The target is a DUF6894 domain-containing protein from Microvirga.

Target sequence: MPWFYRHIRQGDQLIHDTDGIELTDLDADRADALEGIRDILAEAIKRGNDVPLDDAIVITNKAGRELMTIPFIEALPPRLRGAA

Starting nanobody sequence: QLQLVESGGGLVQAGGSLRLSCTASGFTYPMGWFRQGPGKEREFVASIRLSGISTYYADSVKGRFTISRDNAKNTLYLQMNSLKSEDTAVYYCATPENPLVHVGIEGGYDYWGKGTRVTVSS

Predicted starting complex, target first:
Amino acid sequence: MPWFYRHIRQGDQLIHDTDGIELTDLDADRADALEGIRDILAEAIKRGNDVPLDDAIVITNKAGRELMTIPFIEALPPRLRGAA
Amino acid sequence: QLQLVESGGGLVQAGGSLRLSCTASGFTYPMGWFRQGPGKEREFVASIRLSGISTYYADSVKGRFTISRDNAKNTLYLQMNSLKSEDTAVYYCATPENPLVHVGIEGGYDYWGKGTRVTVSS
Repeated sequence: MPWFYRHIRQGDQLIHDTDGIELTDLDADRADALEGIRDILAEAIKRGNDVPLDDAIVITNKAGRELMTIPFIEALPPRLRGAA
Repeated sequence: QLQLVESGGGLVQAGGSLRLSCTASGFTYPMGWFRQGPGKEREFVASIRLSGISTYYADSVKGRFTISRDNAKNTLYLQMNSLKSEDTAVYYCATPENPLVHVGIEGGYDYWGKGTRVTVSS
């Protein structure tokens, strides 16, 4: 099974995932990543905190090749993404 | 500080069932169950995200164990069916501080309970 790594982009910084996970495919990893992002966004809203919509998850393979970038804003329903 | 308290362990005959609970003293993102058998290293059992939609299981327990959570009660559950002697272990509840780590792996869990003992007799 292929390995995927979920790095976090915050502004100019990239926070590396050193552990990774063995999953069946990239779509499965993307779906799980979106759910994790939604948990963070929902809790920020609930607490009245700044919502980190400019952050992103960068998914790579073991060799470090970028496979996908998931902006946190993409975890929102479409209607909320267009409200700005 | 965040505290995790497991309960529901006990002695059960092979083929039987048990339901473990873990109550958190505060808010948690994803949560997981781990176990450590006699003379063995601690191993991953199951995990679940805050929404309850994404769940992960070790191959050794798939189809027999079910993880769930009740967020109104800050409580994590593990329903264990068709128990085998190799399921004998201390079961631990755990949660990571960072919810963006992948929860299907052993690394990244920061807060741990003291465990509850499960003994499966033949």

All structures and binding effects described here are computed predictions, not experimental measurements.

The first variant puts threonine in place of the binder's His102, a CDR3 residue that hydrogen-bonds to target Arg6 and lies against Arg6, Ile21 and Leu23. It is predicted to bind worse. The complex cannot be modelled reliably, so the threonine's contacts are unknown, but it may be too short to reach the histidine's partners. The starting sequence remains the working design.

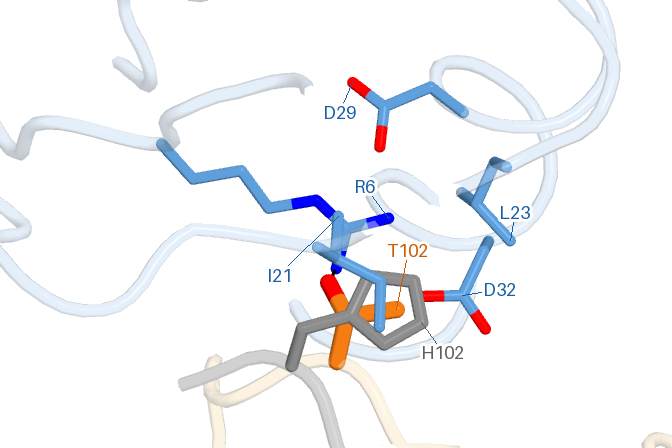
Threonine (orange) in place of binder His102 (gray), with target Arg6, Ile21, Leu23, Asp29 and Asp32 in blue. Dashes in these pictures mark polar contacts in a single prediction; the text follows the consensus of the predictions, so the two can differ.

Next comes alanine in place of the binder's Pro96, which has no consistent contact with the target. Computed binding is about the same. Alanine makes no lasting contact either. Elsewhere, binder Arg49 gains a salt bridge to target Asp39 and leaves target Gly36, while binder Leu50 loses touch with Asp39. These shifts appear to bring no net benefit, and proline stays.

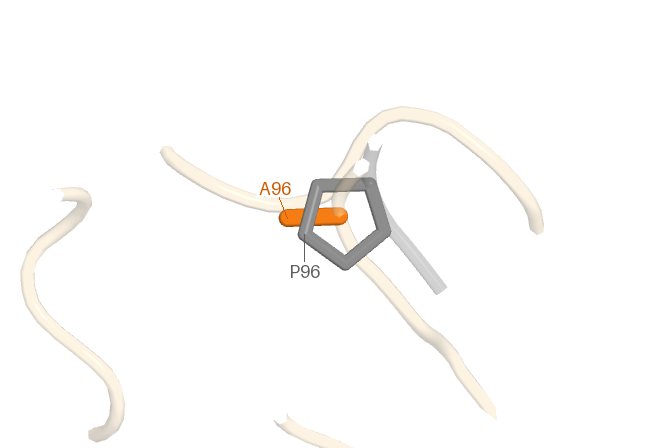
Alanine in place of binder Pro96, with no target residue near enough to show.

In CDR2, the binder's Ser54 hydrogen-bonds to Glu35 on a target helix. With threonine in place of Ser54, predicted affinity is essentially unchanged. Threonine makes the same bond, and the shared hydroxyl probably explains the tolerance. Binder Arg49 trades its contact with target Gly36 for a hydrogen bond to the backbone of Asp32. The mutation is not adopted.

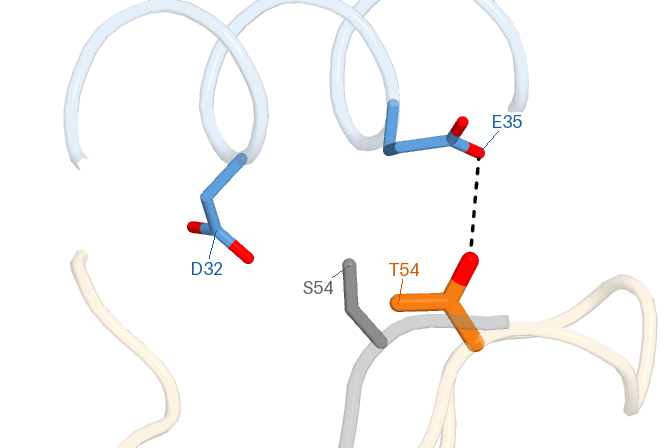
Threonine in place of binder Ser54, beside target Asp32 and Glu35.

Two binder mutations now come together: tyrosine in place of Phe27, which rests on target Glu43, and isoleucine in place of Pro99, which rests on target Ile40. The pair is expected to hurt and is dropped. No dependable structure emerges. Removing proline could loosen CDR3, but that effect cannot be separated from the effect of tyrosine's added hydroxyl.

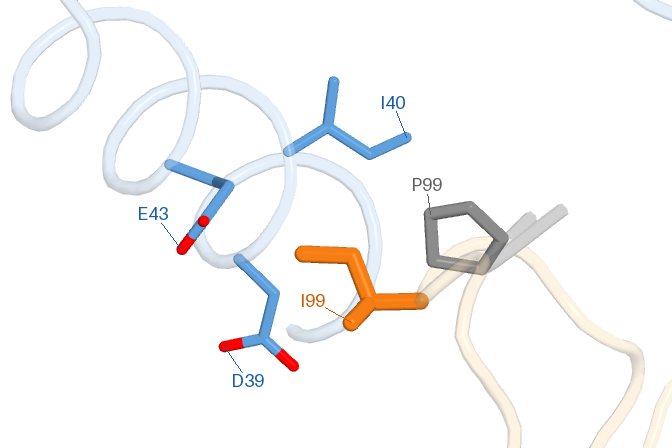
Isoleucine in place of binder Pro99, near target Asp39, Ile40 and Glu43.

The binder's Arg49 forms a salt bridge with target Asp32 and lies along Glu35 and Gly36, though it also sits near the positive charge of target Arg6. With tryptophan in place of Arg49, computed binding goes down. The variant's position on the target is uncertain. Losing the salt bridge and fitting in a bulky ring probably cost more than any relief from charge repulsion, and arginine is kept.

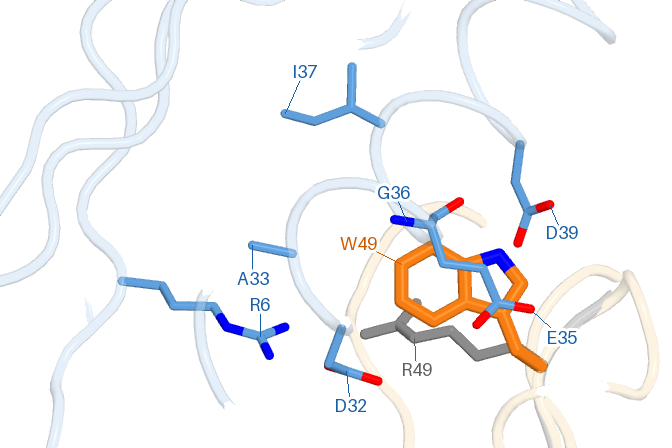
Tryptophan in place of binder Arg49, overlaid on the earlier design's pose, with target residues including Arg6, Asp32, Glu35 and Gly36.

Another variant has leucine in place of the binder's His102, the residue that touches target Arg6, Ile21 and Leu23. Predicted affinity decreases, and there is no trustworthy complex to inspect. Leucine is close to histidine in size and might suit the hydrophobic neighbours, but its side chain cannot hydrogen-bond to Arg6. This suggests that filling the space is not enough, and histidine stays.

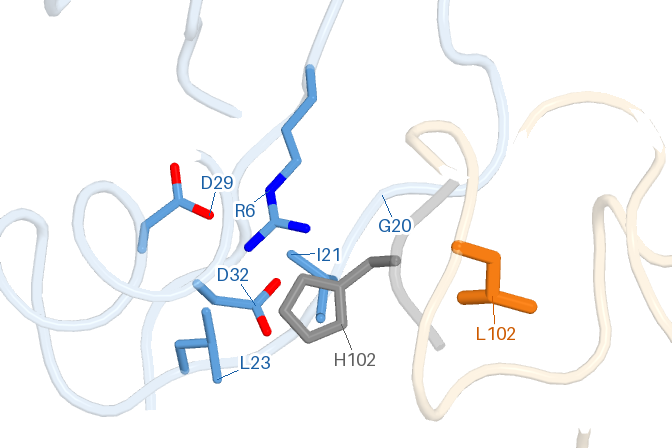
Leucine in place of binder His102, among target residues including Arg6, Ile21 and Leu23.

The next variant combines asparagine in place of the binder's Leu100 with glutamate in place of its Gly104. Leu100 sits in a hydrophobic pocket of target Ile8, Gly36, Ile37, Ile40, Ile57 and Phe72, while Gly104 only grazes target Ile21. The variant is predicted to bind far better and becomes the working design.

Asn100 still touches target Ile8 and Ile57 and hydrogen-bonds to the backbone of Ile37, and Glu104 lies against target Ile21. Between them, binder Val101 gains a backbone hydrogen bond to target Arg6, and binder His102 gains a hydrogen bond to target Asp29. The loop may be better seated, though this variant alone cannot show which mutation is responsible.

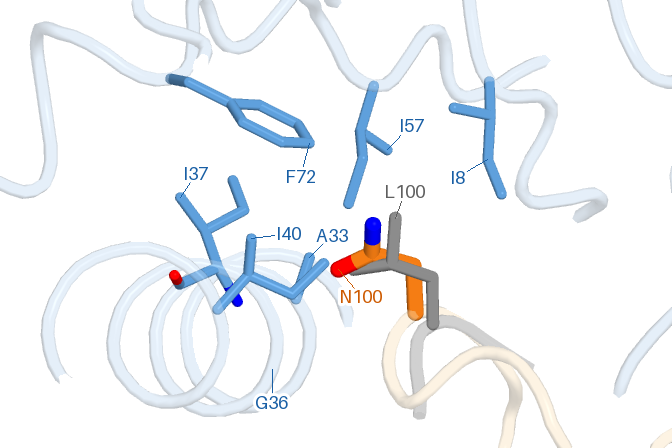
Asparagine in place of binder Leu100, surrounded by target residues including Ile8, Ile37, Ile40, Ile57 and Phe72.

Histidine in place of the binder's Pro99 changes a residue that leans on target Ile40. Computed binding goes down. Yet His99 touches target Asp39, Ile40 and Glu43 and hydrogen-bonds to Glu43, while binder His102 adds a hydrogen bond to target Asp17 and a contact with Gly20. These added contacts do not explain the loss. Proline, which is retained, may matter more for restraining the backbone than for what it touches.

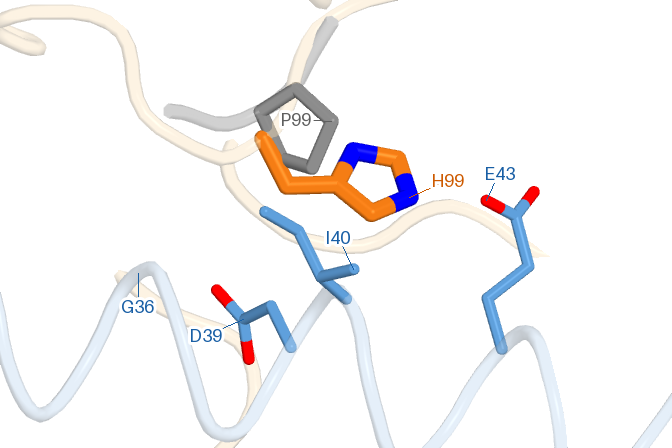
Histidine in place of binder Pro99, facing target Gly36, Asp39, Ile40 and Glu43.

With methionine in place of the binder's Pro99, the ring beside target Ile40 gives way to a flexible hydrophobic chain. Predicted affinity decreases sharply, and the binder cannot be placed with confidence. Methionine should be a compatible neighbour for isoleucine, so the result again points to a likely role for proline in shaping the loop. The working design is unchanged.

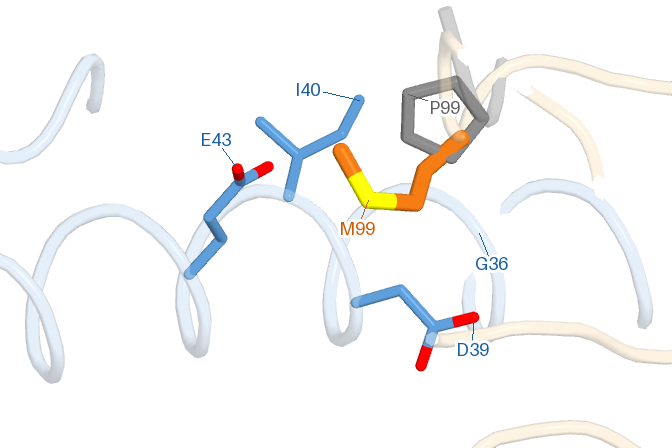
Methionine in place of binder Pro99, alongside target Gly36, Asp39, Ile40 and Glu43.

The binder's Ile105 covers Asp19 in a target loop and Ile21 in the adjoining strand. Glycine in place of Ile105 is expected to hurt. Glycine only brushes Ile21, and binder Asn100 loses its contact with target Ile8 while gaining a backbone hydrogen bond to Arg6. The likely cost is lost hydrophobic cover, perhaps along with a floppier loop, so isoleucine stays.

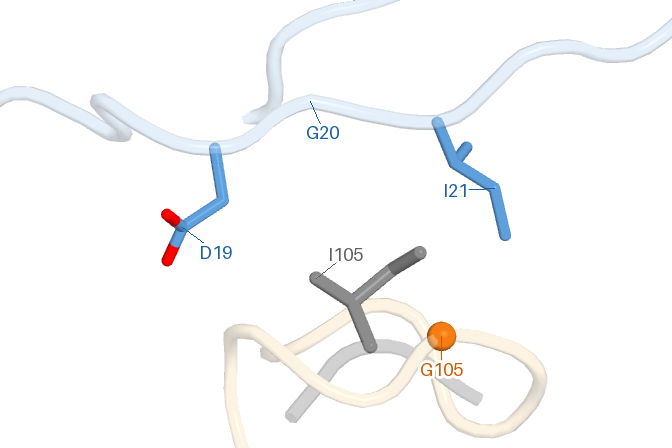
Glycine in place of binder Ile105, next to target Asp19, Gly20 and Ile21.

In CDR1, histidine in place of the binder's Phe27 alters the ring that lies on target Glu43. This variant is predicted to bind worse and is set aside. His27 still touches Glu43, and binder Asn100 gains a backbone hydrogen bond to target Arg6, so the contacts offer no clear cause. A smaller, more polar ring may fit less well against the glutamate's carbon chain.

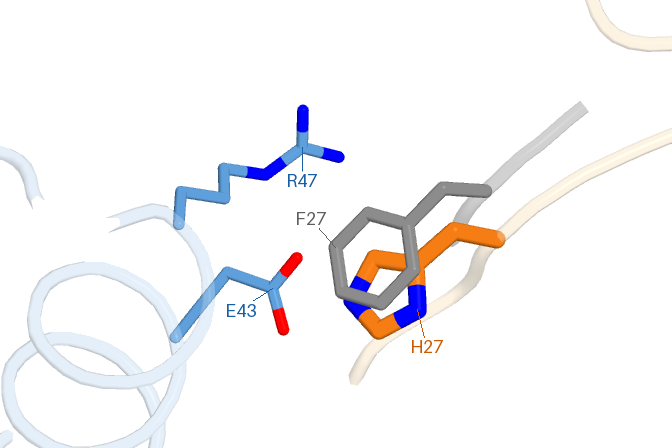
Histidine in place of binder Phe27, with target Glu43 and Arg47.

Leucine in place of the binder's His102 returns, now in a design where the histidine hydrogen-bonds to both Arg6 and Asp29 of the target and rests against Arg6 and Ile21. Computed binding goes down steeply. No reliable arrangement of the complex is found, but leucine's side chain can make neither hydrogen bond, which plausibly accounts for the loss. His102 remains.

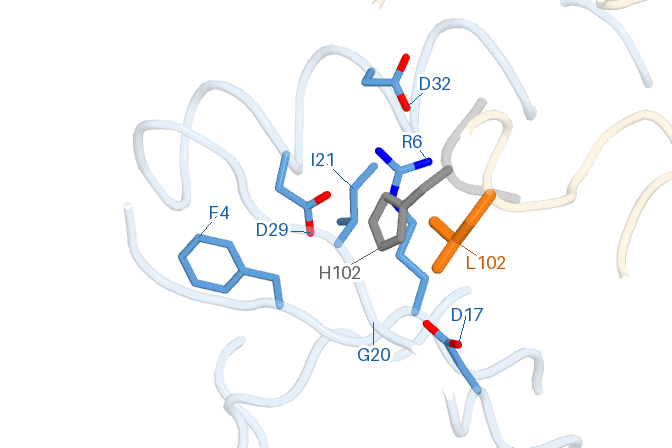
Leucine in place of binder His102, with target residues including Arg6, Asp17, Ile21 and Asp29.

Tryptophan in place of the binder's Phe27 brings a larger ring to the contact with target Glu43. It is expected to hurt a great deal. Trp27 keeps that contact and adds a hydrogen bond to Glu43, and binder Pro99 now reaches target Asp39, none of which explains the drop. Since both histidine and tryptophan fare worse, the site may prefer the size and nonpolar character of phenylalanine, which is kept.

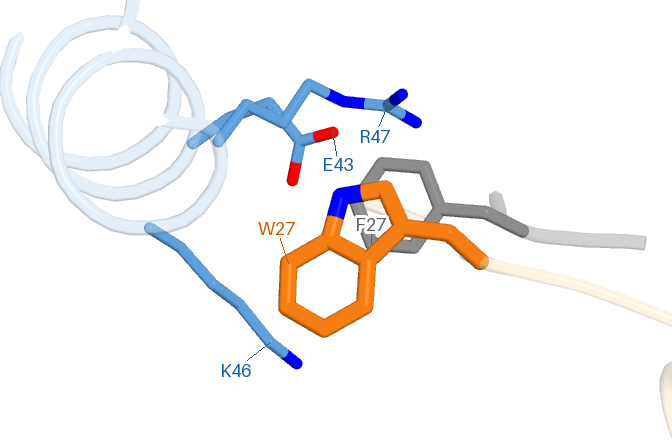
Tryptophan in place of binder Phe27, near target Glu43, Lys46 and Arg47.

The following variant carries lysine in place of the binder's Ser54 and glutamate in place of its His102. The serine hydrogen-bonds to target Glu35, while the histidine bonds to target Arg6 and Asp29 and touches Ile21. Predicted affinity decreases greatly, and the geometry of the complex is unresolved. Glutamate might attract Arg6, but it could also be repelled by Asp29 and nearby acidic target residues. The lysine's share of the effect is unknown, and neither mutation is carried forward.

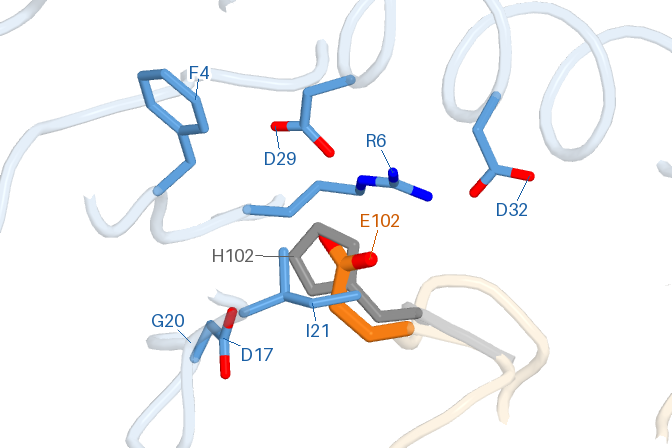
Glutamate in place of binder His102, overlaid on the earlier design's pose, with target residues including Arg6, Asp17, Asp29 and Asp32.

Leucine in place of the binder's Asn100 restores the starting residue where asparagine touches target Ile8 and Ile57 and bonds to the backbone of Ile37. Predicted affinity increases, and this becomes the working design. Leu100 again fills the pocket of target Ile8, Gly36, Ile37, Ile40, Ile57 and Phe72, and its backbone takes over the hydrogen bond to target Arg6 from binder Val101.

Hydrophobic filling seems to be worth more here than asparagine's polar bond. The comparison also untangles the earlier double mutation. Only Glu104 now differs from the start, so the large predicted gain traces to the glutamate.

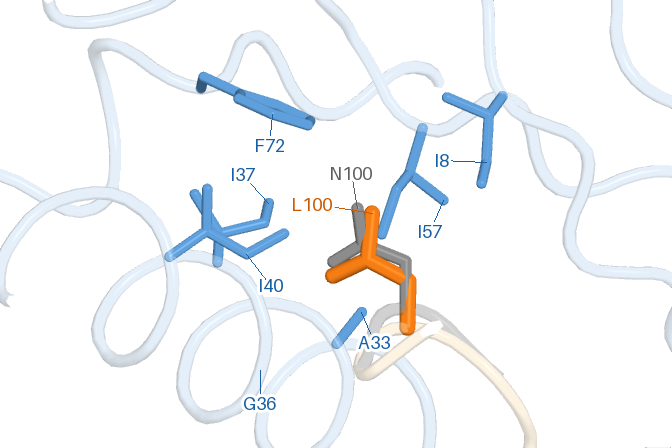
Leucine in place of binder Asn100, amid target residues including Ile8, Ile37, Ile40, Ile57 and Phe72.

Proline in place of the binder's His102 is next paired with serine in place of its Ile105. The histidine engages target Arg6, Ile21 and Asp29, and the isoleucine covers target Asp19 and Ile21. This variant is predicted to bind far worse and is not kept. Pro102 touches Arg6 and Ile21 without the hydrogen bonds, and Ser105 touches only Ile21. Binder Ser51 loses a hydrogen bond to target Glu35, although binder Arg49 gains a salt bridge to target Asp39 and a hydrogen bond to the backbone of Asp32. The losses probably dominate, but they cannot be apportioned between the mutations.

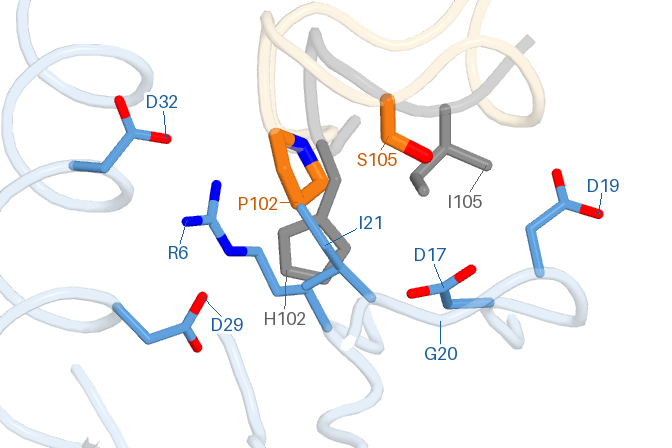
Proline in place of binder His102 and serine in place of binder Ile105, with target residues including Arg6, Asp19, Ile21 and Asp29.

Isoleucine in place of the binder's His102 puts a branched hydrocarbon where the ring bonds to target Arg6 and Asp29 and meets Ile21. Computed binding goes down by a wide margin. Ile102 rests on target Phe4 and Ile21, with both hydrogen bonds gone. Binder Ile105 also leaves target Asp19, while binder Arg49 regains target Gly36 and the backbone of binder Val101 bonds to Arg6. Nonpolar contact apparently cannot replace the polar bonds of histidine, which stays.

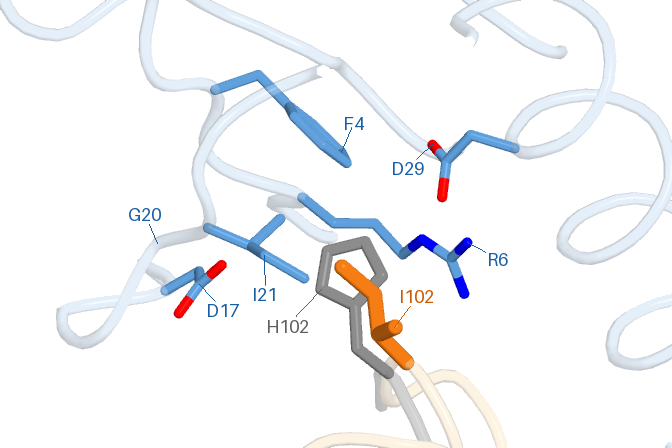
Isoleucine in place of binder His102, beside target residues including Phe4, Arg6, Ile21 and Asp29.

Phenylalanine in place of the binder's Ile105 enlarges the side chain over target Asp19 and Ile21. The mutation is expected to hurt badly and is rejected. Phe105 touches the same residues, while binder Ser51 loses its hydrogen bond to target Glu35 and binder Val101 gains a backbone bond to target Arg6. These changes hardly explain so large an effect, though a flat ring may fit this surface less well than a compact branched chain.

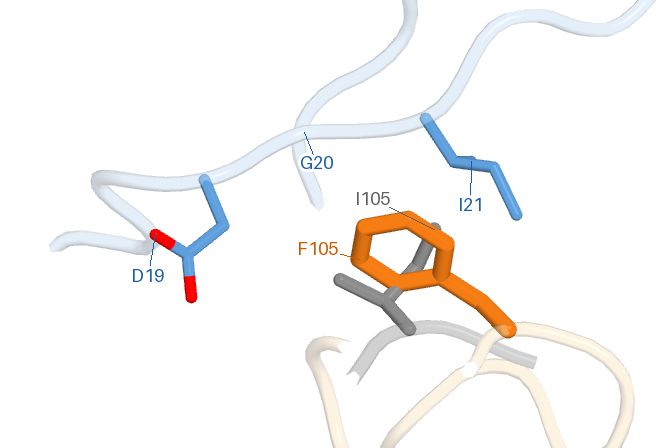
Phenylalanine in place of binder Ile105, with target Asp19, Gly20 and Ile21.

The binder's Asn98 makes only glancing contact with target Ile8. With phenylalanine in place of Asn98, predicted affinity decreases steeply. The ring finds no stable partner on the target, so direct contacts say little about the cause. Asparagine may support the shape of CDR3, and it is retained.

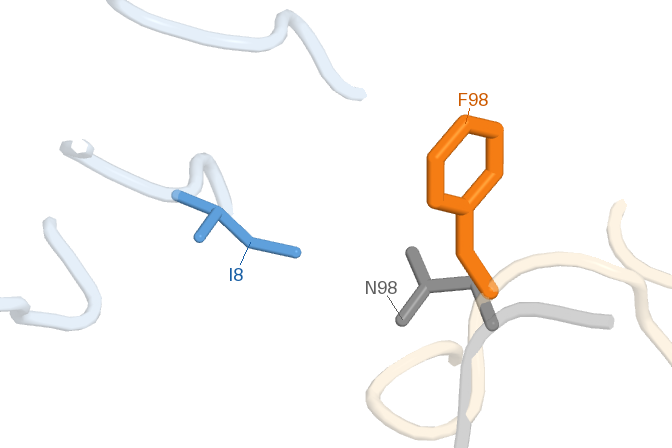
Phenylalanine in place of binder Asn98, near target Ile8.

The best design overall is the starting nanobody with glutamate in place of Gly104. It is predicted to bind far better than the start, and its interface is modelled with confidence.

Final sequence: QLQLVESGGGLVQAGGSLRLSCTASGFTYPMGWFRQGPGKEREFVASIRLSGISTYYADSVKGRFTISRDNAKNTLYLQMNSLKSEDTAVYYCATPENPLVHVEIEGGYDYWGKGTRVTVSS

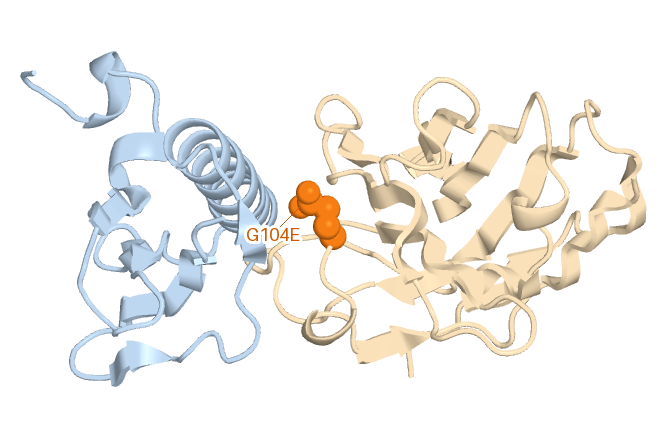
The whole final complex, with the target in pale blue, the binder in pale orange and the glutamate in place of Gly104 as orange spheres.

Against this target, the predictions favor a CDR3 that combines a hydrophobic anchor with a polar one. Leucine at binder position 100 fills the pocket between the target's strands and helices, lined by Ile8, Ile37, Ile40, Ile57 and Phe72. Histidine at binder position 102 hydrogen-bonds to target Arg6 and Asp29, and every variant that replaces it is predicted to bind worse. Glutamate is strongly favored over glycine at binder position 104. It is not among the main contacts of the final complex, so its benefit may be indirect, perhaps through steadying the loop.

Around this core, the predictions favor keeping the binder's rigid Pro99 against target Ile40, its branched Ile105 over target Asp19 and Ile21, its aromatic Phe27 on target Glu43, and its positive Arg49 paired with target Asp32. Binder Tyr29, Leu50, Ser51 and Tyr56 also meet the target's helical face, but no variant tests them. Alanine at binder position 96 and threonine at 54 are tolerated without gain.

The changes to avoid in the binder are a polar asparagine at 100, any loss of the hydrogen bonds at 102, replacement of proline at 99, bulky rings at 49, 98 or 105, glycine at 105, and histidine or tryptophan at 27. Extra contacts alone are a poor guide, since new hydrogen bonds at positions 27 and 99 both come with lower predicted affinity.